Binder variants against a bacteriocin immunity protein from Lactiplantibacillus

The target was a bacteriocin immunity protein from Lactiplantibacillus, a member of a class of small proteins that protect bacteria from bacteriocins. The sequence used may be one domain of the full protein. Both the structures and the direction of every binding change came from computation, and none of it was confirmed by measurement.

Target sequence: MLKDPKAETLLTQLSAVYGDSEVQQYPDLQAQILSYATQLQKDENYQLVATQVNRYLSRFTLAHKLAVPATVTKLFQATTNTAKAYEGVATATFLSQVWF

The site was built mostly from helices. One stretch ran from N54 to K84 and offered nonpolar side chains (L62, F76), small polar ones (S58, T61, T73, T80) and the positive charges of R55, R59 and K84. A second ran from V89 to W99 and was largely nonpolar, with V89, A92, L95 and W99. Loops completed the surface: K65 and L66 in one, A85, Y86, E87 and G88 in another, and F100 at the chain's end.

The binder was a minibinder of 93 residues with three helices.

Starting design: SKLSEEEKRRRLRELLEEMYNFYSELYDAYVEENGGPIPDSDEELIEKFKRFLKRVFGDELKEILGLSDEELDRAIARIYNILKEIMKARYSQ

Co-folded model of the target and the binder:
Amino acid sequence: MLKDPKAETLLTQLSAVYGDSEVQQYPDLQAQILSYATQLQKDENYQLVATQVNRYLSRFTLAHKLAVPATVTKLFQATTNTAKAYEGVATATFLSQVWF
Amino acid sequence: SKLSEEEKRRRLRELLEEMYNFYSELYDAYVEENGGPIPDSDEELIEKFKRFLKRVFGDELKEILGLSDEELDRAIARIYNILKEIMKARYSQ
């Protein structure tokens, strides 16, 4: 059990991907996920590992034509940084106003 | 509905921001791998993106806005087109 709750949550999600039977057909993905989990357990650097996972999974998702196991998509979604991009905030604000 | 109008607006704003961040990461990855923007002519890939966004975000969007399945598909298409134009503009600089 890790000291940082965010790191513990990320480790749980990495473990879910690693143990997913649908991921077994992607041995390079499994190896990379194990490497991230190992790194996270050693130094608990959530932000670095989450950033690396997100970049790796975005490329993996594209390489497989957006057809990847659901656990992979969930991990990708969970590691997507919600830190501000000005255009995204403006877009979200504009679109939300149109529906209400 | 169990949510007030104010809470629905807040949830929708947050969801749309998540959709943008999610899409922009994929778009950035595409440009890095392919040396250019996602082409408008690649209709198969564009439809895959719309289905993917629907798979990831569709249930919550449908709940917040009270949409039918047909209305959800139109909403996803509209959101996708706006996100795509934003990303195209970023890469045209």

In the starting model, helix 1 of the binder lay along most of the site. Its L12 and L16 packed on the target's S96, with L12 also on W99 and F100 and L16 on A92 and L95. Further along, F22 and L26 met F76, and E32 and E33 formed salt bridges with target arginines. Helix 2 brought F49 and F52 to L66, and helix 3 placed I79 against W99 and I82 against L95. This design was the first reference.

The first variant carried Y30V in helix 1 and F52M in helix 2. Predicted binding was strongly reduced, and the reference stayed as it was. In the reference, F52 packed on the target's T61, L66 and T73, while Y30 made only slight contact with L62. The variant gave no reliable modelled pose, so its new contacts could not be read. Both substitutions removed an aromatic ring, which may have left the nonpolar surface around L66 poorly covered, but the pair was not separated.

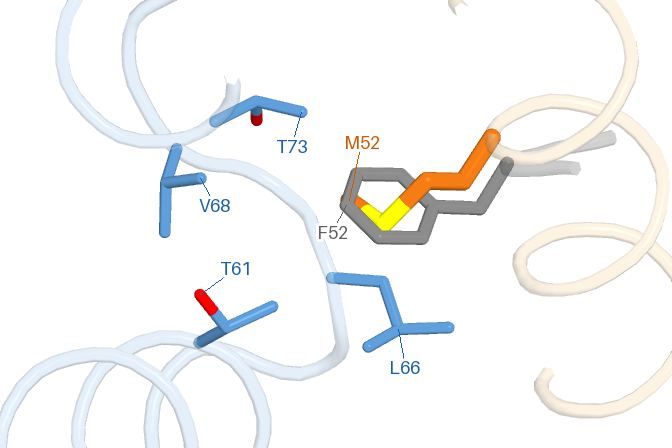
Close-up of F52M, with the old side chain in gray, the new one in orange and the target's T61, L66, V68 and T73 in blue. The close-ups each come from a single predicted structure, whose polar contacts are dashed; the text follows the consensus of the predictions, so the two can differ.

R9M and E32I, both in helix 1, were combined in another variant. The modelled interface deteriorated, so the reference was kept. R9 had packed on the target's F100, and M9 packed on W99 instead. E32 had held salt bridges with the target's R55 and R59, and I32 made no lasting contact. The binder's own R55 gained an H-bond to the backbone of the target's L66, but L12 and L16 lost S96 and R13 lost A92. A plausible reading is that swapping two charged side chains for nonpolar ones cost more than it returned, though neither was tested alone.

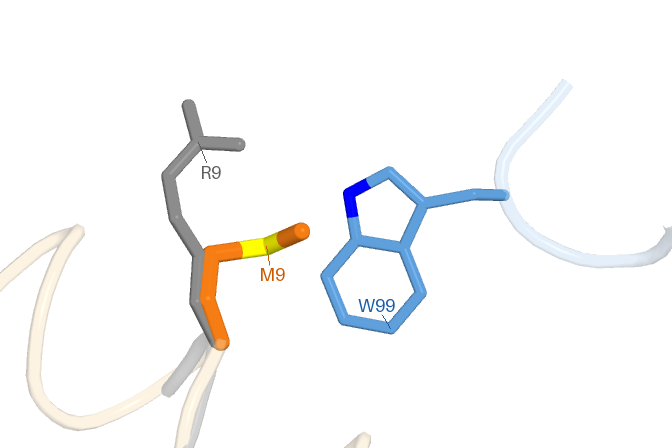
Close-up of R9M, with the old binder laid onto the new pose and the target's W99 shown.

K48R and L65E, both in helix 2, left predicted binding about unchanged, and the reference was not replaced. K48 had only grazed the target's K65 and L66, whereas R48 packed on K65 and made an H-bond to its backbone. L65 had packed on W99 and F100, and E65 made an H-bond to W99 in place of that packing. Elsewhere, R78 gained an H-bond to the backbone of V98 and L12 lost S96. The polar gains and nonpolar losses may simply have offset each other.

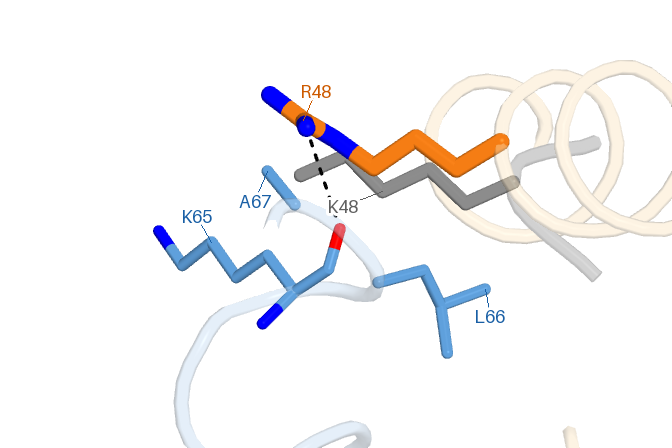
Close-up of K48R, with the target's K65, L66 and A67 shown.

The variant with E5N in helix 1 and I82V in helix 3 was also predicted to bind about as well as the reference, which stayed in place. Residue 5 made slight contact with the target's F100 before and after. I82 packed on L95, and V82 did the same. R78 gained packing on V98 and I79 on L95, while R13 lost A92. Valine is only a little smaller than isoleucine and equally nonpolar, which probably explains why so little changed at position 82.

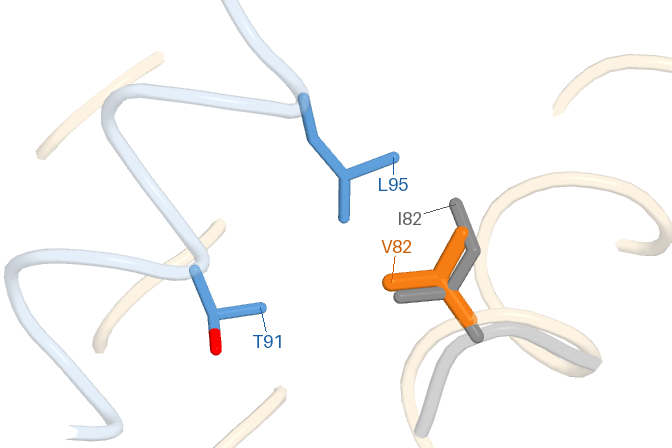
Close-up of I82V, with the target's T91 and L95 shown.

Y20L and E33D, both in helix 1, brought no clear change in predicted binding, and the reference was retained. Y20 had packed on E87 and G88 in the target's loop, while L20 packed on T91 instead. D33 kept the salt bridge that E33 had formed with the target's R59, as expected from a side chain of the same charge. A29 lost its packing on S58. Position 20 thus appeared to accept a nonpolar side chain, at least in this pairing.

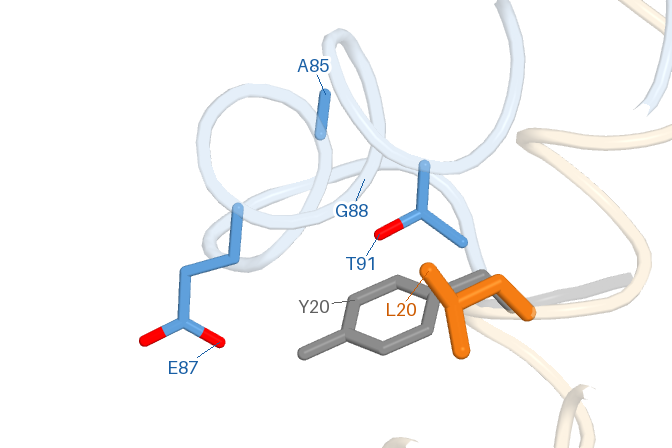
Close-up of Y20L, with the target's A85, E87, G88 and T91 shown.

In the variant with E32M and K48R, predicted binding again stayed level, and the reference did not change. E32 had formed salt bridges with the target's R55 and R59, but M32 only brushed R55. R48 packed on the target's K65 and made an H-bond to its backbone, as it had beside L65E. The binder's R55 also gained an H-bond to the backbone of L66. These new polar contacts in helix 2 may have compensated for the lost charge pairing in helix 1.

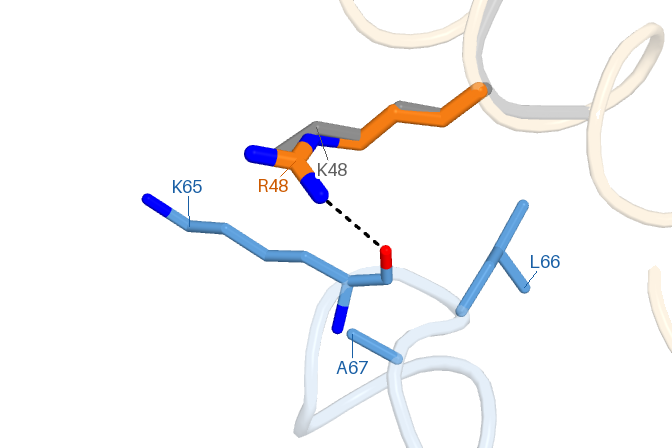
Close-up of K48R in the variant with E32M, with the target's K65, L66 and A67 shown.

E17R and Y20H, one helical turn apart in helix 1, were predicted to boost binding. The variant carrying both became the new reference. E17 had only skimmed the target's T82, V89 and A92. R17 packed on N81 and G88 and made H-bonds to the backbone of A85 and E87. H20 kept the packing of Y20 on E87 and G88 and added T91. Nearby, E14 gained an H-bond to N81, and N21 gained packing on T80 and an H-bond to the backbone of K84, while R13 lost A92 and A29 lost S58. Removing a negative charge from the neighborhood of the target's E87 probably helped, but the share of each substitution is unknown.

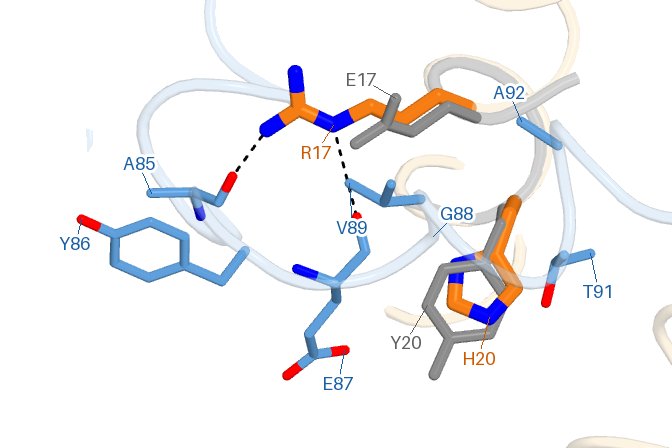
Close-up of E17R and Y20H, with the target's A85, Y86, E87, G88, V89, T91 and A92 shown.

On this new reference, R9K in helix 1 and A75V in helix 3 left predicted binding essentially unchanged, and neither was carried forward. K9 packed on the target's F100 as R9 had, and V75 packed on W99 as A75 had. Lysine keeps the positive charge of arginine, and valine keeps the nonpolar character of alanine, so the similar result is unsurprising.

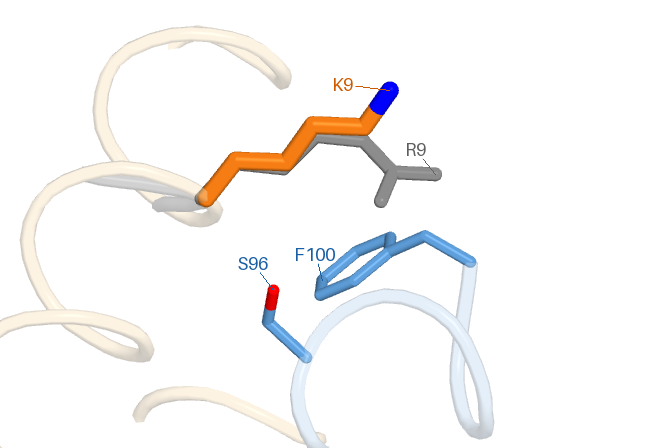
Close-up of R9K, with the target's S96 and F100 shown.

R17I and F22L, both in helix 1, also gave a variant predicted to be about level with the reference, which was kept. R17 had packed on N81 and G88 and bonded to the backbone of A85 and E87. I17 gave up those contacts and packed on V89 and A92. F22 had packed on F76 and Q77, while L22 packed on F76 and T80. R13, E18 and E25 gained packing on A92, N81 and N54, whereas E14 lost its H-bond to N81, H20 lost T91 and N21 lost T80. Position 17 borders both polar and nonpolar parts of the target, which may be why isoleucine could stand in for arginine.

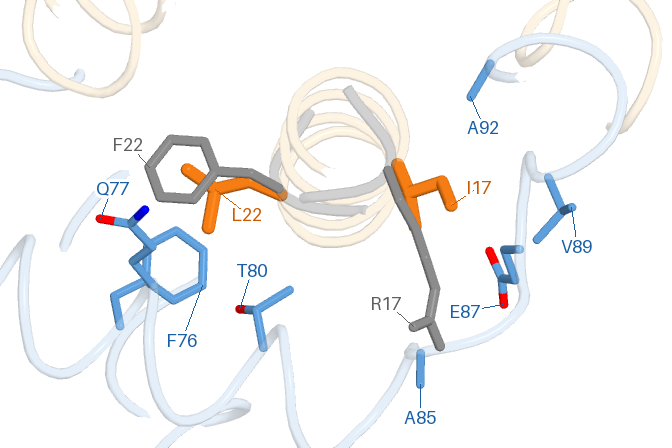
Close-up of R17I and F22L, with the target's F76, Q77, T80, A85, E87, V89 and A92 shown.

F22L was then paired with L26G, also in helix 1. Predicted binding was strongly reduced, and the reference was unchanged. L22 packed on the target's F76 and T80, as it had beside I17. L26 had packed on S58, T61, L66 and F76, but G26 came no closer than a light touch on L62. E25, A29 and F49 gained packing on N54, S58 and L62, while E14 and E18 lost H-bonds to N81 and Q77 and N21 lost T80. Since F22L had been tolerated beside R17I, suspicion falls on L26G: glycine has no side chain to cover a nonpolar surface. No variant isolated it, however.

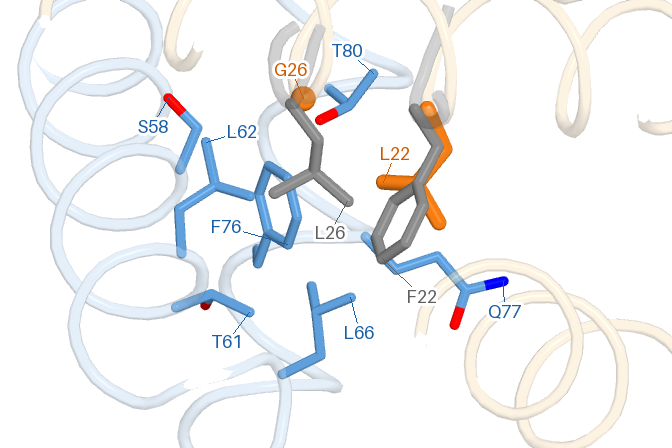
Close-up of F22L and L26G, with the target's S58, T61, L62, L66, F76, Q77 and T80 shown.

R13Y and E32W put two aromatic side chains on helix 1. The predicted binding of this variant was roughly equal to that of the reference, which remained in use. R13 had made slight contact with the target's A92, T93 and S96, and Y13 packed on A92 and T93. E32 had formed salt bridges with R55 and R59, and W32 packed on R59. H20 gained an H-bond to T91, E25 gained packing on the target's R55, and the binder's R55 bonded to the backbone of L66. Against that, R17 lost its H-bond to the backbone of E87 and E25 lost a salt bridge with R59. An aromatic ring can rest favorably against an arginine, which may have offset the missing charge at position 32.

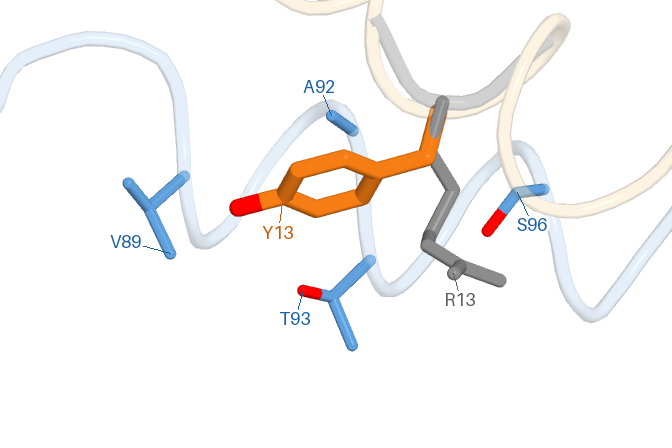
Close-up of R13Y, with the target's V89, A92, T93 and S96 shown.

With H20R and A29G in helix 1, predicted binding was reduced, and the reference was kept. H20 had packed on E87, G88 and T91. R20 formed a salt bridge with E87 and still packed on G88 and T91. A29 had packed on the target's R59, but G29 only grazed R59 and L62. The backbone of E25 made an H-bond to R59, and L26 and F49 gained packing on L62, while E14 lost N81, N21 lost T80 and Y30 lost L62. The new salt bridge did not prevent the decline. Glycine tends to loosen a helix, so A29G is a possible cause, though it was not tested alone.

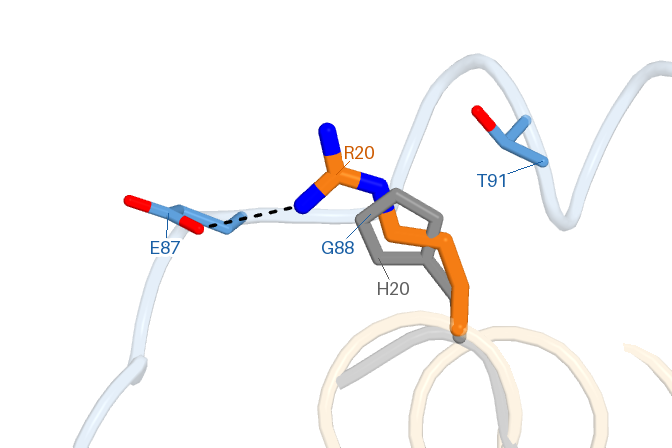
Close-up of H20R, with the target's E87, G88 and T91 shown.

R17Y and F22L, both in helix 1, were predicted to diminish binding, so the reference stood. R17 had bonded to the backbone of A85 and E87. Y17 kept only the bond to A85 and packed on Y86, G88 and V89. L22 again packed on F76 and T80. E18, K48 and F52 gained packing on N81, K65 and F76, while E14 and N21 lost H-bonds to N81 and N21 lost T80. Missing backbone bonds are not a sufficient explanation, because I17 had lacked them at no predicted cost. The bulk of the tyrosine ring may have suited this spot less well.

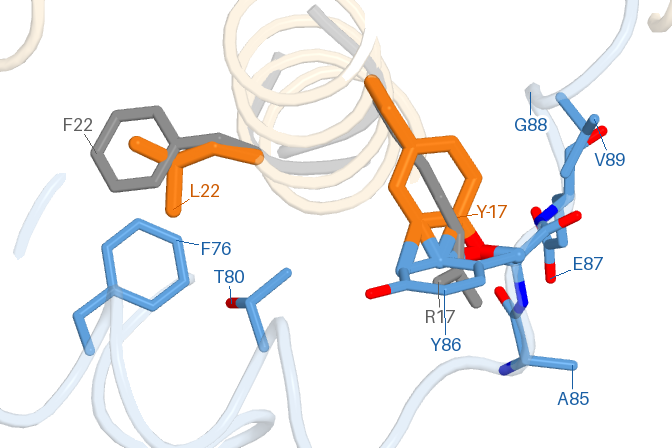
Close-up of R17Y and F22L, with the target's F76, T80, A85, Y86, E87, G88 and V89 shown.

L12A and Y30R were placed near opposite ends of helix 1. The modelled interface deteriorated badly, and neither substitution was adopted. L12 had packed on the target's S96 and F100, while A12 reached only F100. Y30 had packed on L62, and R30 made little contact with it. E33 gained packing on R59 and F49 on L62, but E14 lost its H-bond to N81. Both substitutions took nonpolar bulk away from the interface, which probably weakened it, though the damage cannot be divided between them.

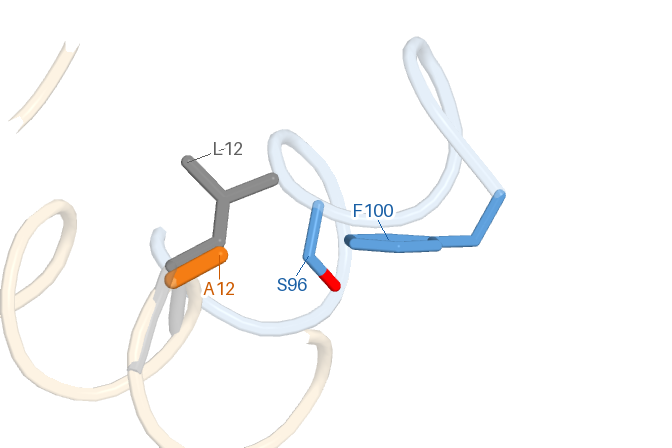
Close-up of L12A, with the target's S96 and F100 shown.

R13E and Y30L, again in helix 1, gave reduced predicted binding, and the reference was not replaced. R13 had made slight contact with A92, T93 and S96, while E13 made an H-bond to S96. L30 packed on L62, just as Y30 had. The listed contacts therefore do not explain the decline. Reversing the charge at position 13 is one candidate, and losing the ring at position 30 is another.

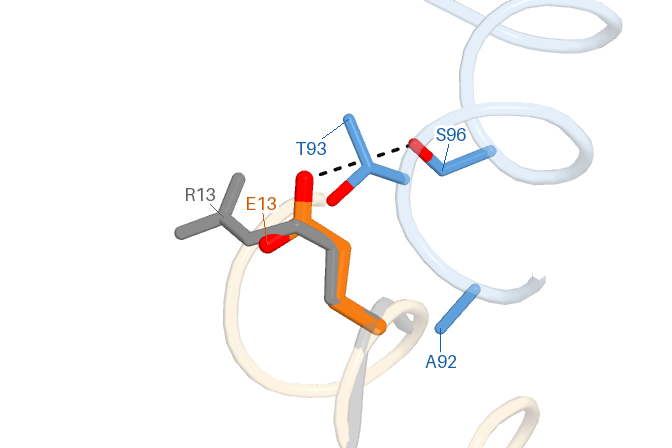
Close-up of R13E, with the target's A92, T93 and S96 shown.

The variant with F22E and E32Y, both in helix 1, was predicted to bind far less well than the reference, which was retained. F22 had packed on F76 and Q77, and E32 had held salt bridges with R55 and R59. The model did not settle on a dependable pose, so no new contacts could be compared. A negative charge in place of a ring that faced the target's F76 is a likely source of trouble, although E32Y was changed at the same time.

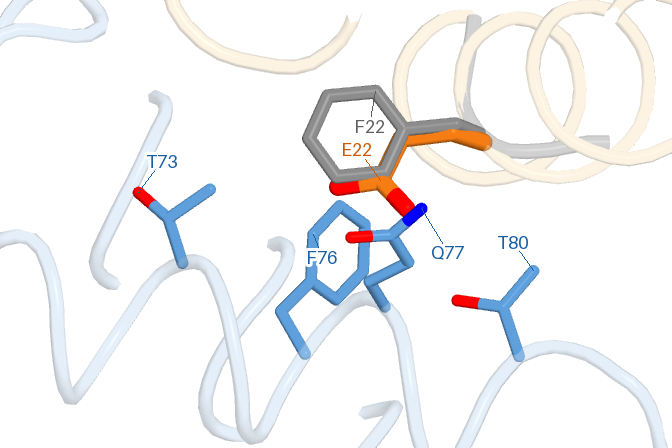
Close-up of F22E, with the target's T73, F76, Q77 and T80 shown.

S24E in helix 1 and P39D in a loop gave improved predicted binding, and the variant with both became the reference. S24 had packed on the target's K84, and E24 formed a salt bridge with it, although it also sat close to the like charge of E87. Residue 39 had no lasting target contact before or after, so the contacts say nothing about what P39D contributed. R17 gained an H-bond to the backbone of K84 and packing on E87, and L16 gained W99. In return, E14 and E18 lost H-bonds to N81 and Q77, and H20 lost G88. The attraction between E24 and K84 offers a reasonable, unisolated explanation.

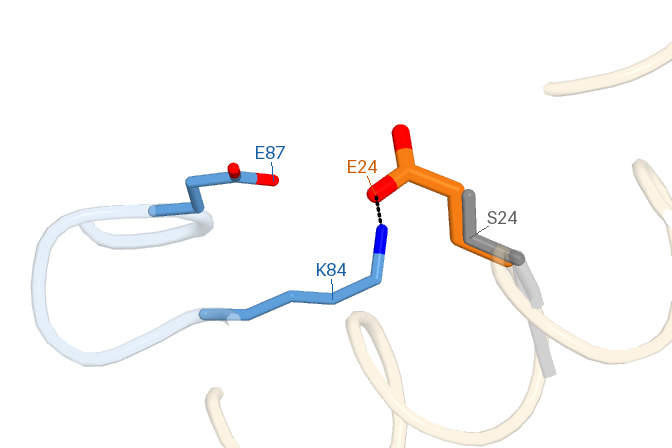
Close-up of S24E, with the target's K84 and E87 shown.

Built on that reference, R13M and D28E in helix 1 gave reduced predicted binding and were not kept. R13 had made slight contact with A92, T93 and S96, while M13 packed on T93. D28 had barely met the target's R55, and E28 formed a salt bridge with K84. H20 gained packing on G88, and both E24 and E25 packed on K84, while R17 lost A92. Most of these changes look favorable, so the contacts do not account for the decline. The loss of positive charge at position 13 may have played a part.

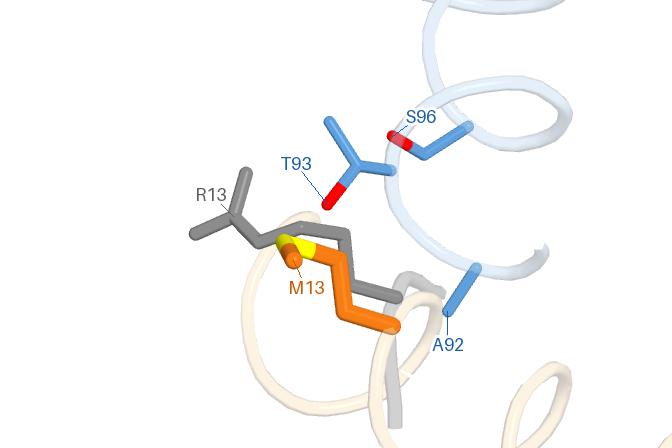
Close-up of R13M, with the target's A92, T93 and S96 shown.

E25N in helix 1 and F49L in helix 2 strongly reduced predicted binding, and the reference was left in place. E25 had packed on N54, S58 and F76, with a salt bridge to the target's R55 and an H-bond to S58. N25 made an H-bond to N54 and packed on F76 and K84, but the salt bridge was gone. L49 packed on L66 as F49 had. H20 gained G88 and an H-bond to T91, and N21 gained T80, while L16 lost W99 and R17 lost its H-bonds to the backbone of K84 and E87. Asparagine carries no charge to pair with R55, which makes E25N the likelier cause, though not a proven one.

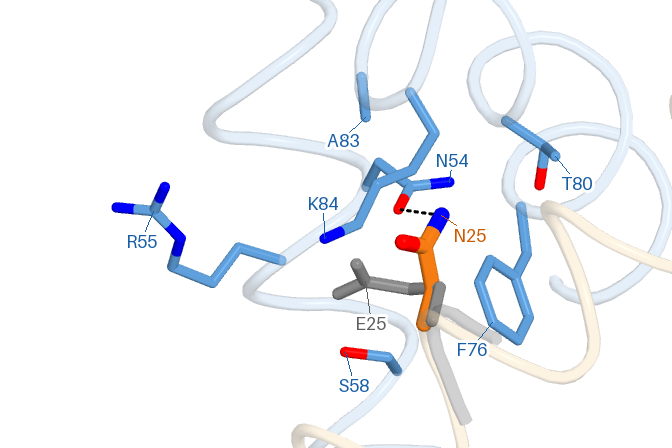
Close-up of E25N, with the target's N54, R55, S58, F76, T80, A83 and K84 shown.

The overall best design was therefore the one carrying E17R, Y20H, S24E and P39D, and its predicted binding was far better than that of the starting design.

Best design: SKLSEEEKRRRLRELLREMHNFYEELYDAYVEENGGPIDDSDEELIEKFKRFLKRVFGDELKEILGLSDEELDRAIARIYNILKEIMKARYSQ

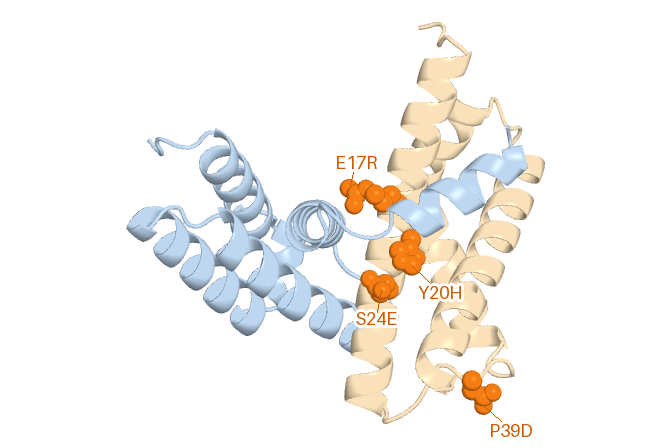
The whole complex of the final design, with the target in pale blue, the binder in pale orange and the side chains that differ from the start as orange spheres.

For this target, the predictions favor a binder whose first helix carries most of the interface, supported by nonpolar side chains from the other two. L12 and L16 serve the surface around L95, S96 and W99, while F22, L26 and F52 cover the area around F76, T61 and L66. Large nonpolar side chains appear to suit these positions. Leucine was tolerated at position 22 in one pairing, but glutamate there, glycine at 26, alanine at 12 and methionine at 52 all appeared in variants with strongly reduced predicted binding. Each had a partner, so these remain strong suspicions.

Charge seems to matter most where helix 1 passes K84, E87 and R55. The predictions favor an acidic side chain at 24 to meet K84 and at 25 to meet R55. At 17, arginine is favored over the original glutamate. Isoleucine also held its level there, whereas tyrosine came with a decline. Histidine at 20 belongs to the best design, but its own effect was never separated from that of R17.

Other positions look more forgiving. E32 forms salt bridges with R55 and R59, yet methionine and tryptophan were accepted in some pairings. Lysine at 9, arginine at 48, glutamate at 65 and valine at 82 changed little. Position 13 is less clear: tyrosine was neutral, while glutamate and methionine came with declines. All replacements of Y30 occurred in weaker variants, so keeping the tyrosine is the cautious choice.

What the predictions advise against is a negative charge facing F76, the loss of nonpolar bulk from the packed positions, and glycine within helix 1.